Shaping a nanobody against alp11

A tyrosine on a loop, next to a proline, stands out at this site on the cell polarity protein alp11 from Leotiomycetes. The neighbouring strands present a leucine among polar and charged side chains.

Target sequence, possibly a single domain: MSMQTASDIPLLITSENSSSERRITPSWTIGQLKAKLEPITGIPPLSQRLVLKLGSQQSVPIEASDEENTQLGGFSLAPYAEIHLGKARGGEAFRVQETFSVKEEAC

Starting nanobody: QVQLQESGGGLVQAGGSLRLSCAASGSILSFNVLGWYRQAPGKQRELVAVITKKETDYADSVKGRFTISRDNAKNTVYLQMDSLRPEDTAVYYCNAIRIGRKVEYYWGQGTQVTVSS

This is the structural model for those sequences.
């Protein structure tokens, strides 16, 4: 029997070398999500950079000044949206990009 | 490589109906998720409906008015749109997702739906 759809959303969690489907609760905070992803990805929460990809056309960073108190429900989460996990190094950060990011990736 | 082709868009008055079709050049049974997205001018592309082997789901704005379905033998996905409103005006895109070692996305070119008041 499947879980109630109002409390869980199926998302695609991807990283450099993996993908999986995970049920994510919109009431979780960003900090809670990062903690839950550590056992799966091996990346510590402080090193996680999460990007929401809406049908692979747009990328929106999942970040906030207070990640421990910012709920995921504030982002445009839809069934089977993709959250891509990158590993950040100091001094670099993702920015919100328009759809033209594809051209830059091809370079 | 699977290609997706939408059809069935057009101009319709508010309260009217349209049925969109998305024909795949290969078997749709290989996909984990099939769906419809839409994009209105100046807005981000948004989910409308998804169908898997187990379930369907809809954006709240279309629940009760839109119905997604599939015909595996014809390799086609449908979106029945009833009680159309001007705010449903958008380009509608068919989408297919295969979940394996990596996620593969397939998109159609889109079909315009215009709902006049």
């Amino acid at each position: 029997m499947s879980m109630q759809t109002a409390s869980d959303i199926p998302l695609l969690i991807t990283s450099e070398n993996s993908s999986s489907e995970r049920r994510i609760t919109p009431s979780w905070t960003i900090g809670q999500l990062k903690a839950k992803l550590e056992p799966i990805t091996g990346i510590p929460p402080l090193s996680q950079r999460l990007v929401l990809k809406l049908g692979s056309q747009q990328s929106v960073p999942i970040e906030a000044s207070d990640e421990e108190n910012t709920q995921l429900g504030g982002f445009s989460l839809a069934p089977y949206a993709e959250i891509h996990l990158g590993k950040a190094r100091g001094g670099e950060a993702f920015r919100v990009q328009e759809t033209f990011s594809v051209k830059e990736e091809a370079c | 490589q699977v290609q997706l082709q939408e059809s069935g868009g057009g101009l319709v008055q508010a309260g009217g109906s349209l049925r969109l079709s998305c024909a795949a050049s290969g078997s749709i049974l290989s996909f984990n998720v099939l769906g419809w997205y839409r994009q209105a001018p100046g807005k981000q592309r948004e989910l409308v409906a998804v169908i898997t082997k187990k379930e369907t789901d809809y954006a709240d704005s279309v629940k009760g008015r839109f119905t997604i379905s599939r015909d595996n033998a014809k390799n086609t996905v449908y979106l029945q749109m009833d009680s159309l409103r001007p705010e449903d005006t958008a380009v509608y895109y068919c989408n297919a997702i295969r979940i394996g070692r990596k996620v593969e996305y397939y998109w159609g070119q889109g079909t315009q739906v215009t709902v006049s008041s």

Every structure and every effect on binding here is computed by a model, and none is measured. Numbering runs sequentially along each chain and follows no antibody scheme. All substitutions are in the nanobody, and each step builds on the best design so far and is judged against it.

1. In CDR3, G100 hydrogen-bonds through its backbone to target S19, and V103 rests on target L12. Do G100R and V103I compromise recognition? No, predicted recognition is essentially unaffected, and the starting design stays. R100 keeps the backbone bond and I103 adds target T14 and S19, without net benefit.

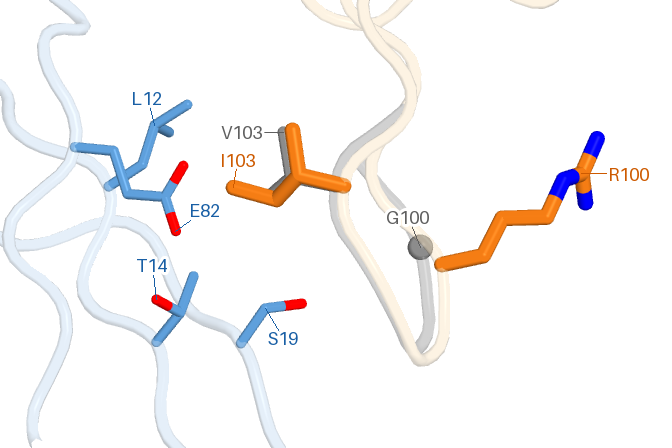
G100R and V103I near target L12, T14, S19 and E82, with old side chains gray, new ones orange and target residues blue. Throughout, dashed lines are the polar contacts of just the one model drawn; the text goes by what most predictions agree on, which may be fewer bonds.

2. V50 in CDR2 grazes target P79. Should V50S be considered a gain-of-binding variant? No, it loses much predicted binding, and the model cannot place it reliably. Valine may support the nanobody's binding face in a way that small, polar serine cannot.

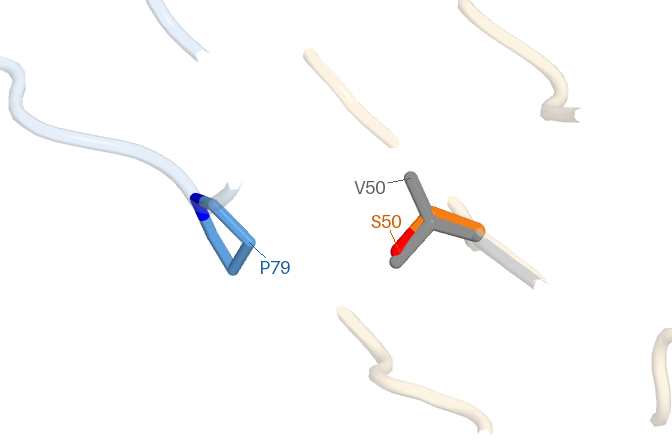
V50S laid onto the earlier design's pose, near target P79.

3. K54 in CDR2 has no lasting target contact, while V103 lies against target L12. Does K54R with V103L improve binding? Yes, the prediction improves, and both are kept. R54 forms a salt bridge with target E21, though near the like-charged R23. L103 spreads across target L12, T14, S19 and E82, while framework W107 loses its hydrogen bond to the target's G55 backbone. Either substitution could be responsible.

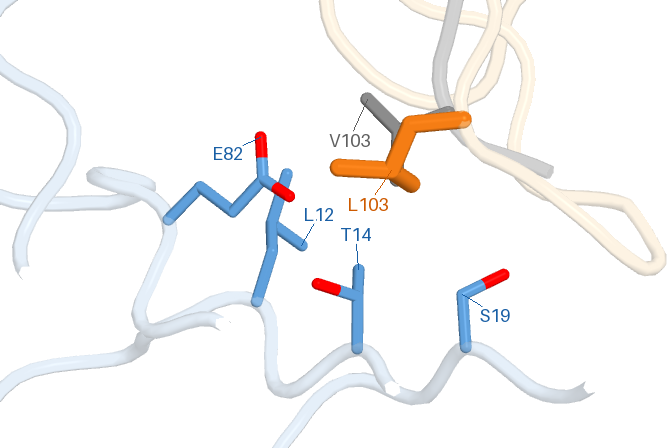
V103L beside target L12, T14, S19 and E82.

4. In CDR2, T52 packs against target Y80, and E55 hydrogen-bonds to that tyrosine and forms a salt bridge with target R23. Do T52N and E55M compromise recognition? Yes, in the model, so both are dropped. N52 hydrogen-bonds to Y80, but M55 finds no stable partner. Losing the charge pair is a plausible cost.

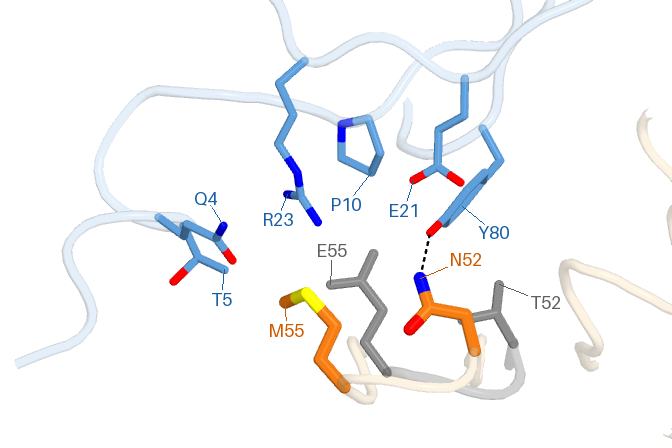
T52N and E55M near target E21, R23 and Y80.

5. I97 in CDR3 sits against target L12, and the G100 backbone bonds to target S19. Is I97Y with G100A a gain-of-binding variant? No, predicted binding falls sharply, and no dependable pose emerges. Tyrosine may be too bulky here, or alanine may restrict the loop.

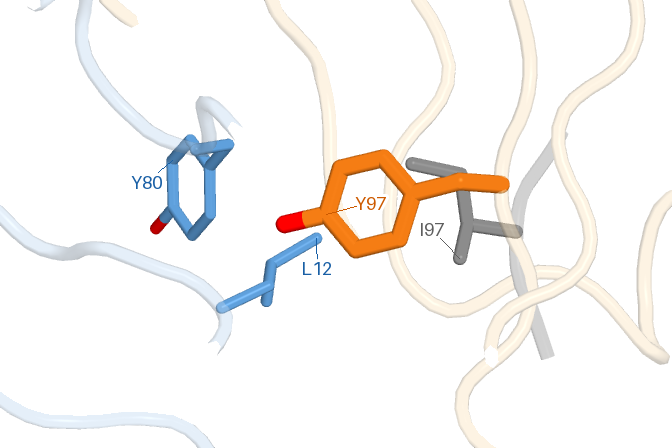
I97Y near target L12 and Y80.

6. Neither F31 in CDR1 nor T56 in CDR2 touches the target consistently. Do F31L and T56I improve binding? Yes, an improvement is predicted, and both carry forward. The new side chains also lack steady contacts, so the interface does not explain the gain.

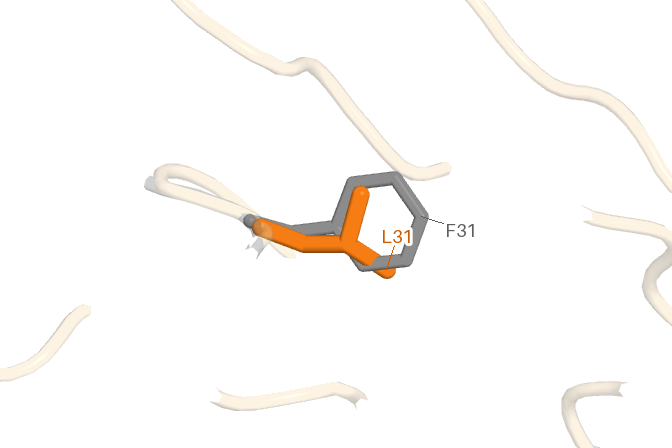
F31L with the old binder laid onto the new pose, and no target residue close enough to draw.

7. L103 covers target L12, T14, S19 and E82. Does the reversion L103V compromise recognition? Yes, predicted recognition suffers badly, so leucine stays. Valine reaches only L12. This lone substitution shows that position 103 matters, probably because leucine's extra length spans the neighbouring strands.

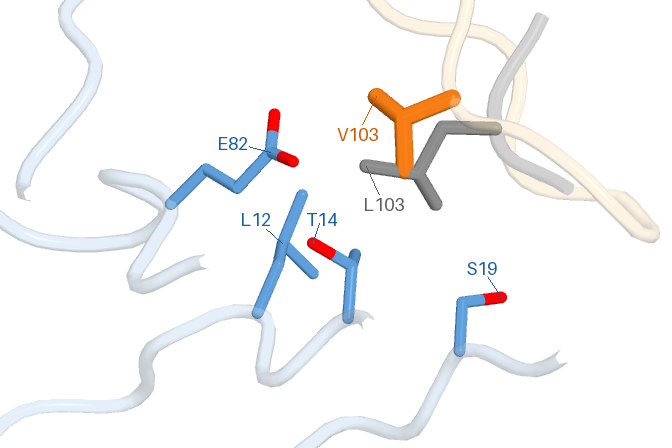
L103V beside target L12, T14, S19 and E82.

8. I97 lies against target L12. Should I97N count as a gain-of-binding variant? No, it loses predicted binding and is set aside. N97 only brushes L12, and the nanobody's L103 loses touch with target S19. A polar amide seems a poor partner for leucine's hydrocarbon surface.

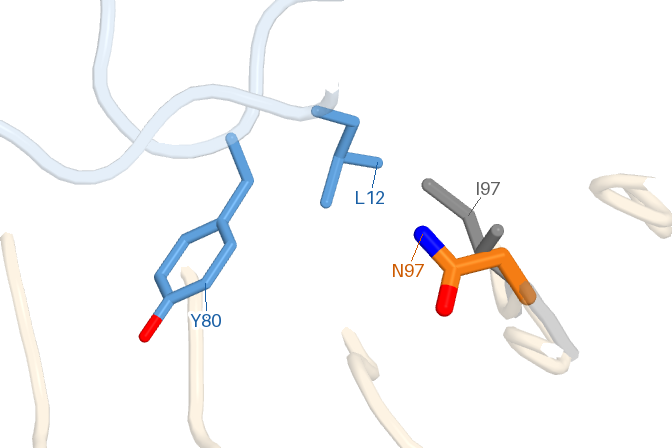
I97N near target L12 and Y80.

9. I99 in CDR3 also contacts target L12, alongside L103 with its broader patch. Do I99F and L103S improve binding? No, the model shows a large regression and no trustworthy pose. Serine probably gives up leucine's packing, and phenylalanine may add crowding, but their effects are not separated.

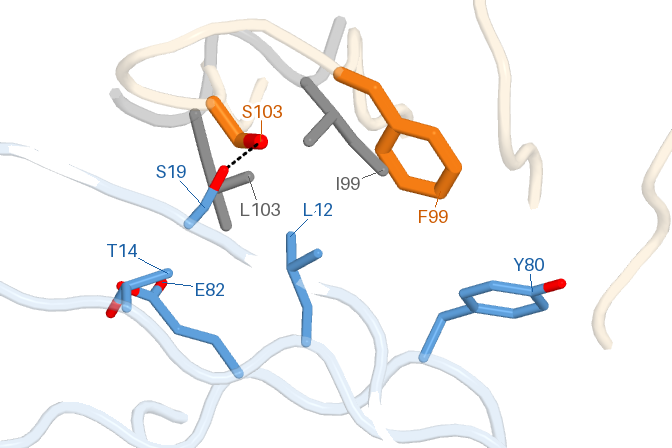
I99F and L103S near target L12, T14, S19, Y80 and E82.

10. T52 rests on target Y80, and R101 in CDR3 skims target N17, S18 and S19. Do T52N and R101E compromise recognition? Yes, severely in the prediction, and neither is kept. N52 hydrogen-bonds to target E21 and Y80, and E101 pairs backbone to backbone with S18 and S19. However, the nanobody's E55 loses its bond to Y80, and framework L47 leaves target A78. The new bonds may come at the price of a poorer overall fit.

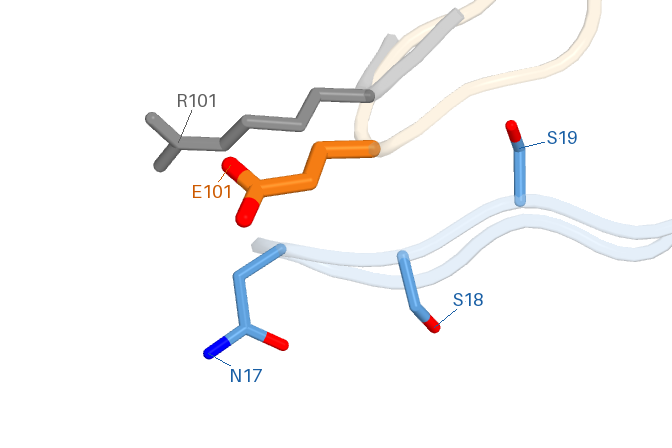
R101E beside target N17, S18 and S19.

11. I97 meets target L12, while R101 lightly touches target N17 to S19. Is I97L with R101N a gain-of-binding variant? No, it loses a great deal of predicted binding. L97 still contacts L12 and the N101 backbone bonds to S19, but the nanobody's L47 loses target P79. These contacts do little to explain so large a drop.

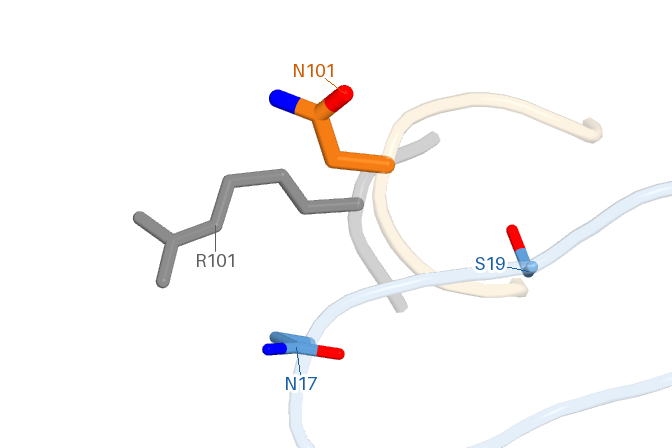
R101N beside target N17 and S19.

12. D57 in CDR2 lies against target P79. Does D57H improve binding? Yes, the computed result is an improvement, and histidine is kept. H57 packs against both target P10 and P79, and framework Q44 regains contact with target Q58. A flat ring probably suits these nonpolar prolines better than a carboxylate does.

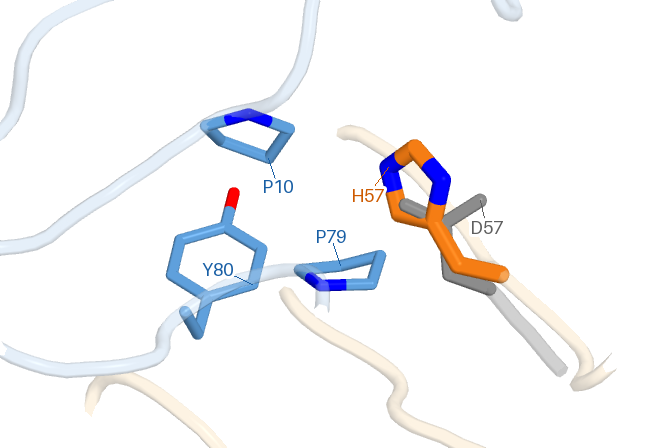
D57H near target P10, P79 and Y80.

13. H57 contacts target P10 and P79, and L103 spans target L12, T14, S19 and E82. Do H57E and L103V compromise recognition? Yes, predicted recognition is far weaker. E57 retains only P79, and V103 only L12 and T14. Since L103V was costly alone, the share due to H57E is unclear.

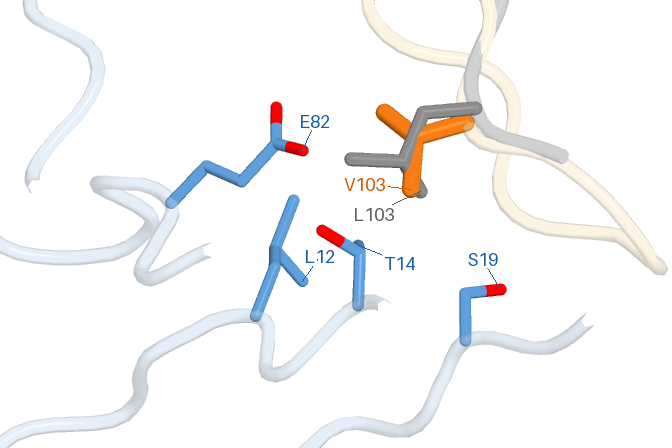
L103V near target L12, T14, S19 and E82.

14. R101 brushes target N17 to S19, and Y105 in CDR3 hydrogen-bonds to target E82. Should R101L with Y105F be considered a gain-of-binding variant? No, it loses heavily in the model. L101 makes a backbone bond with S19, while F105 scarcely reaches E82. The missing hydroxyl is a likely cost, though losing arginine may also matter.

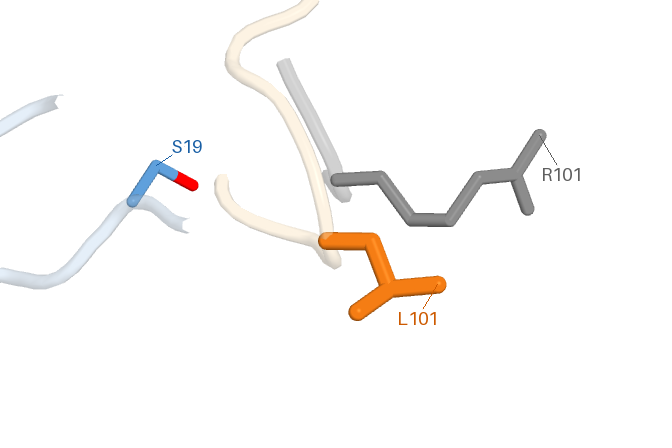
R101L beside target S19.

15. I97 and L103 share target L12, with L103 extending to target T14, S19 and E82. Do I97V and L103M improve binding? No, a large regression is predicted. The shorter V97 hardly meets L12, and M103 keeps its other contacts but loses E82. Hydrophobic character alone seems insufficient without the matching shape.

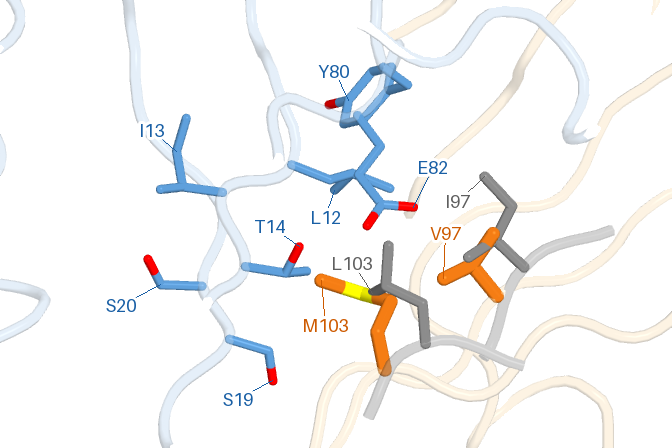
I97V and L103M near target L12, T14, S19 and E82.

16. T52 sits against target Y80. Does T52I compromise recognition? Yes, predicted recognition drops steeply, and the model settles on no convincing pose. Isoleucine is branched like threonine but larger and without a hydroxyl, so space or polarity may be limiting.

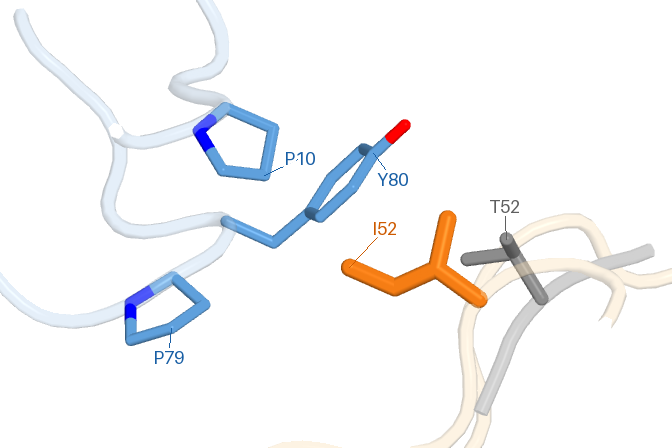
T52I near target P10, P79 and Y80.

17. E55 bonds to target R23 and Y80 despite the nearby negative charge of target E21, and I97 contacts target L12. Is E55D with I97W a gain-of-binding variant? No, predicted binding is far poorer, and the placement is uncertain. Aspartate may fall short of its partners, or tryptophan may overfill the space by L12.

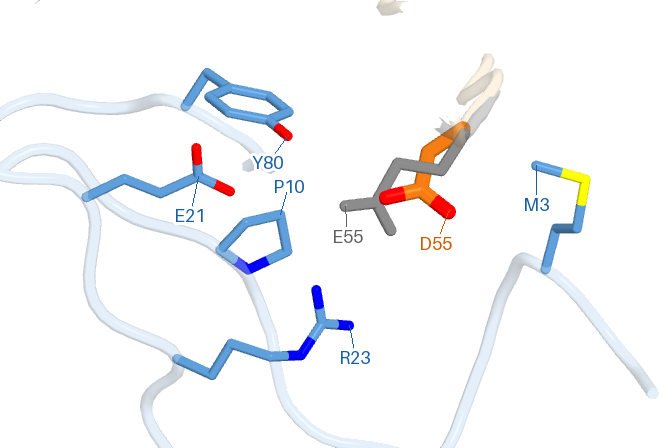
E55D near target E21, R23 and Y80.

18. E55 links target R23 and Y80, while Y105 bonds to target E82. Do E55N and Y105V improve binding? No, the predicted regression is large. N55 only grazes Y80, and V105 has no persistent contact. The nanobody's R101 gains a backbone bond to target S18, which apparently cannot replace the lost side-chain bonds.

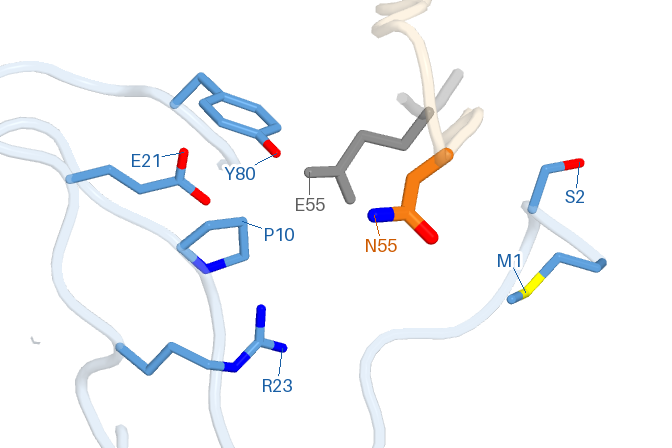
E55N near target E21, R23 and Y80.

The best design overall comes from step 12 and carries F31L, K54R, T56I, D57H and V103L. It is predicted to bind far better than the starting nanobody, with moderate confidence in its interface.

Final sequence: QVQLQESGGGLVQAGGSLRLSCAASGSILSLNVLGWYRQAPGKQRELVAVITKREIHYADSVKGRFTISRDNAKNTVYLQMDSLRPEDTAVYYCNAIRIGRKLEYYWGQGTQVTVSS

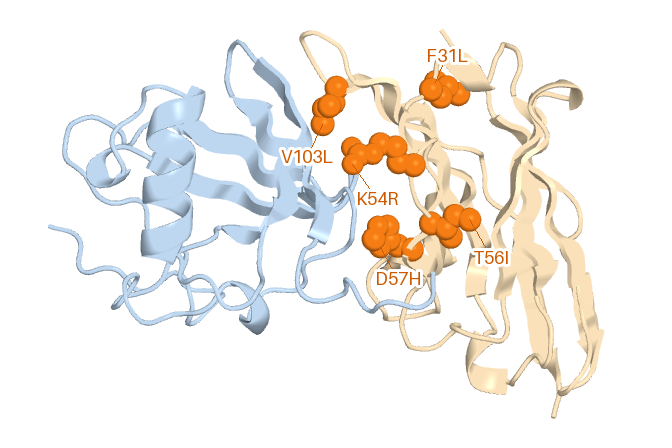
The whole final complex, with the target pale blue, the binder pale orange and side chains that differ from the start as orange spheres.

The predictions favor closely fitted aliphatic side chains around target L12, supplied by the nanobody's I97, I99 and L103. Leucine at 103 is preferred over valine, and isoleucine at 97 over asparagine. Around target Y80 they favor keeping V50 and T52, which join V33 against the ring in the final model. Histidine at 57 suits the target's P10 and P79.

Among polar contacts, the favored designs keep glutamate at 55 for target R23 and Y80, and tyrosine at 105 for target E82, though these were only changed alongside other positions. The same caution applies to keeping R101. L31, R54 and I56 came with predicted gains, but their individual value is unknown, and the salt bridge from R54 is absent from the final model.

The predictions argue against serine at 50, isoleucine at 52 and, less certainly, aromatic rings at 97 or 99. They also discourage giving up established packing or side-chain bonds for extra backbone bonds near target S19.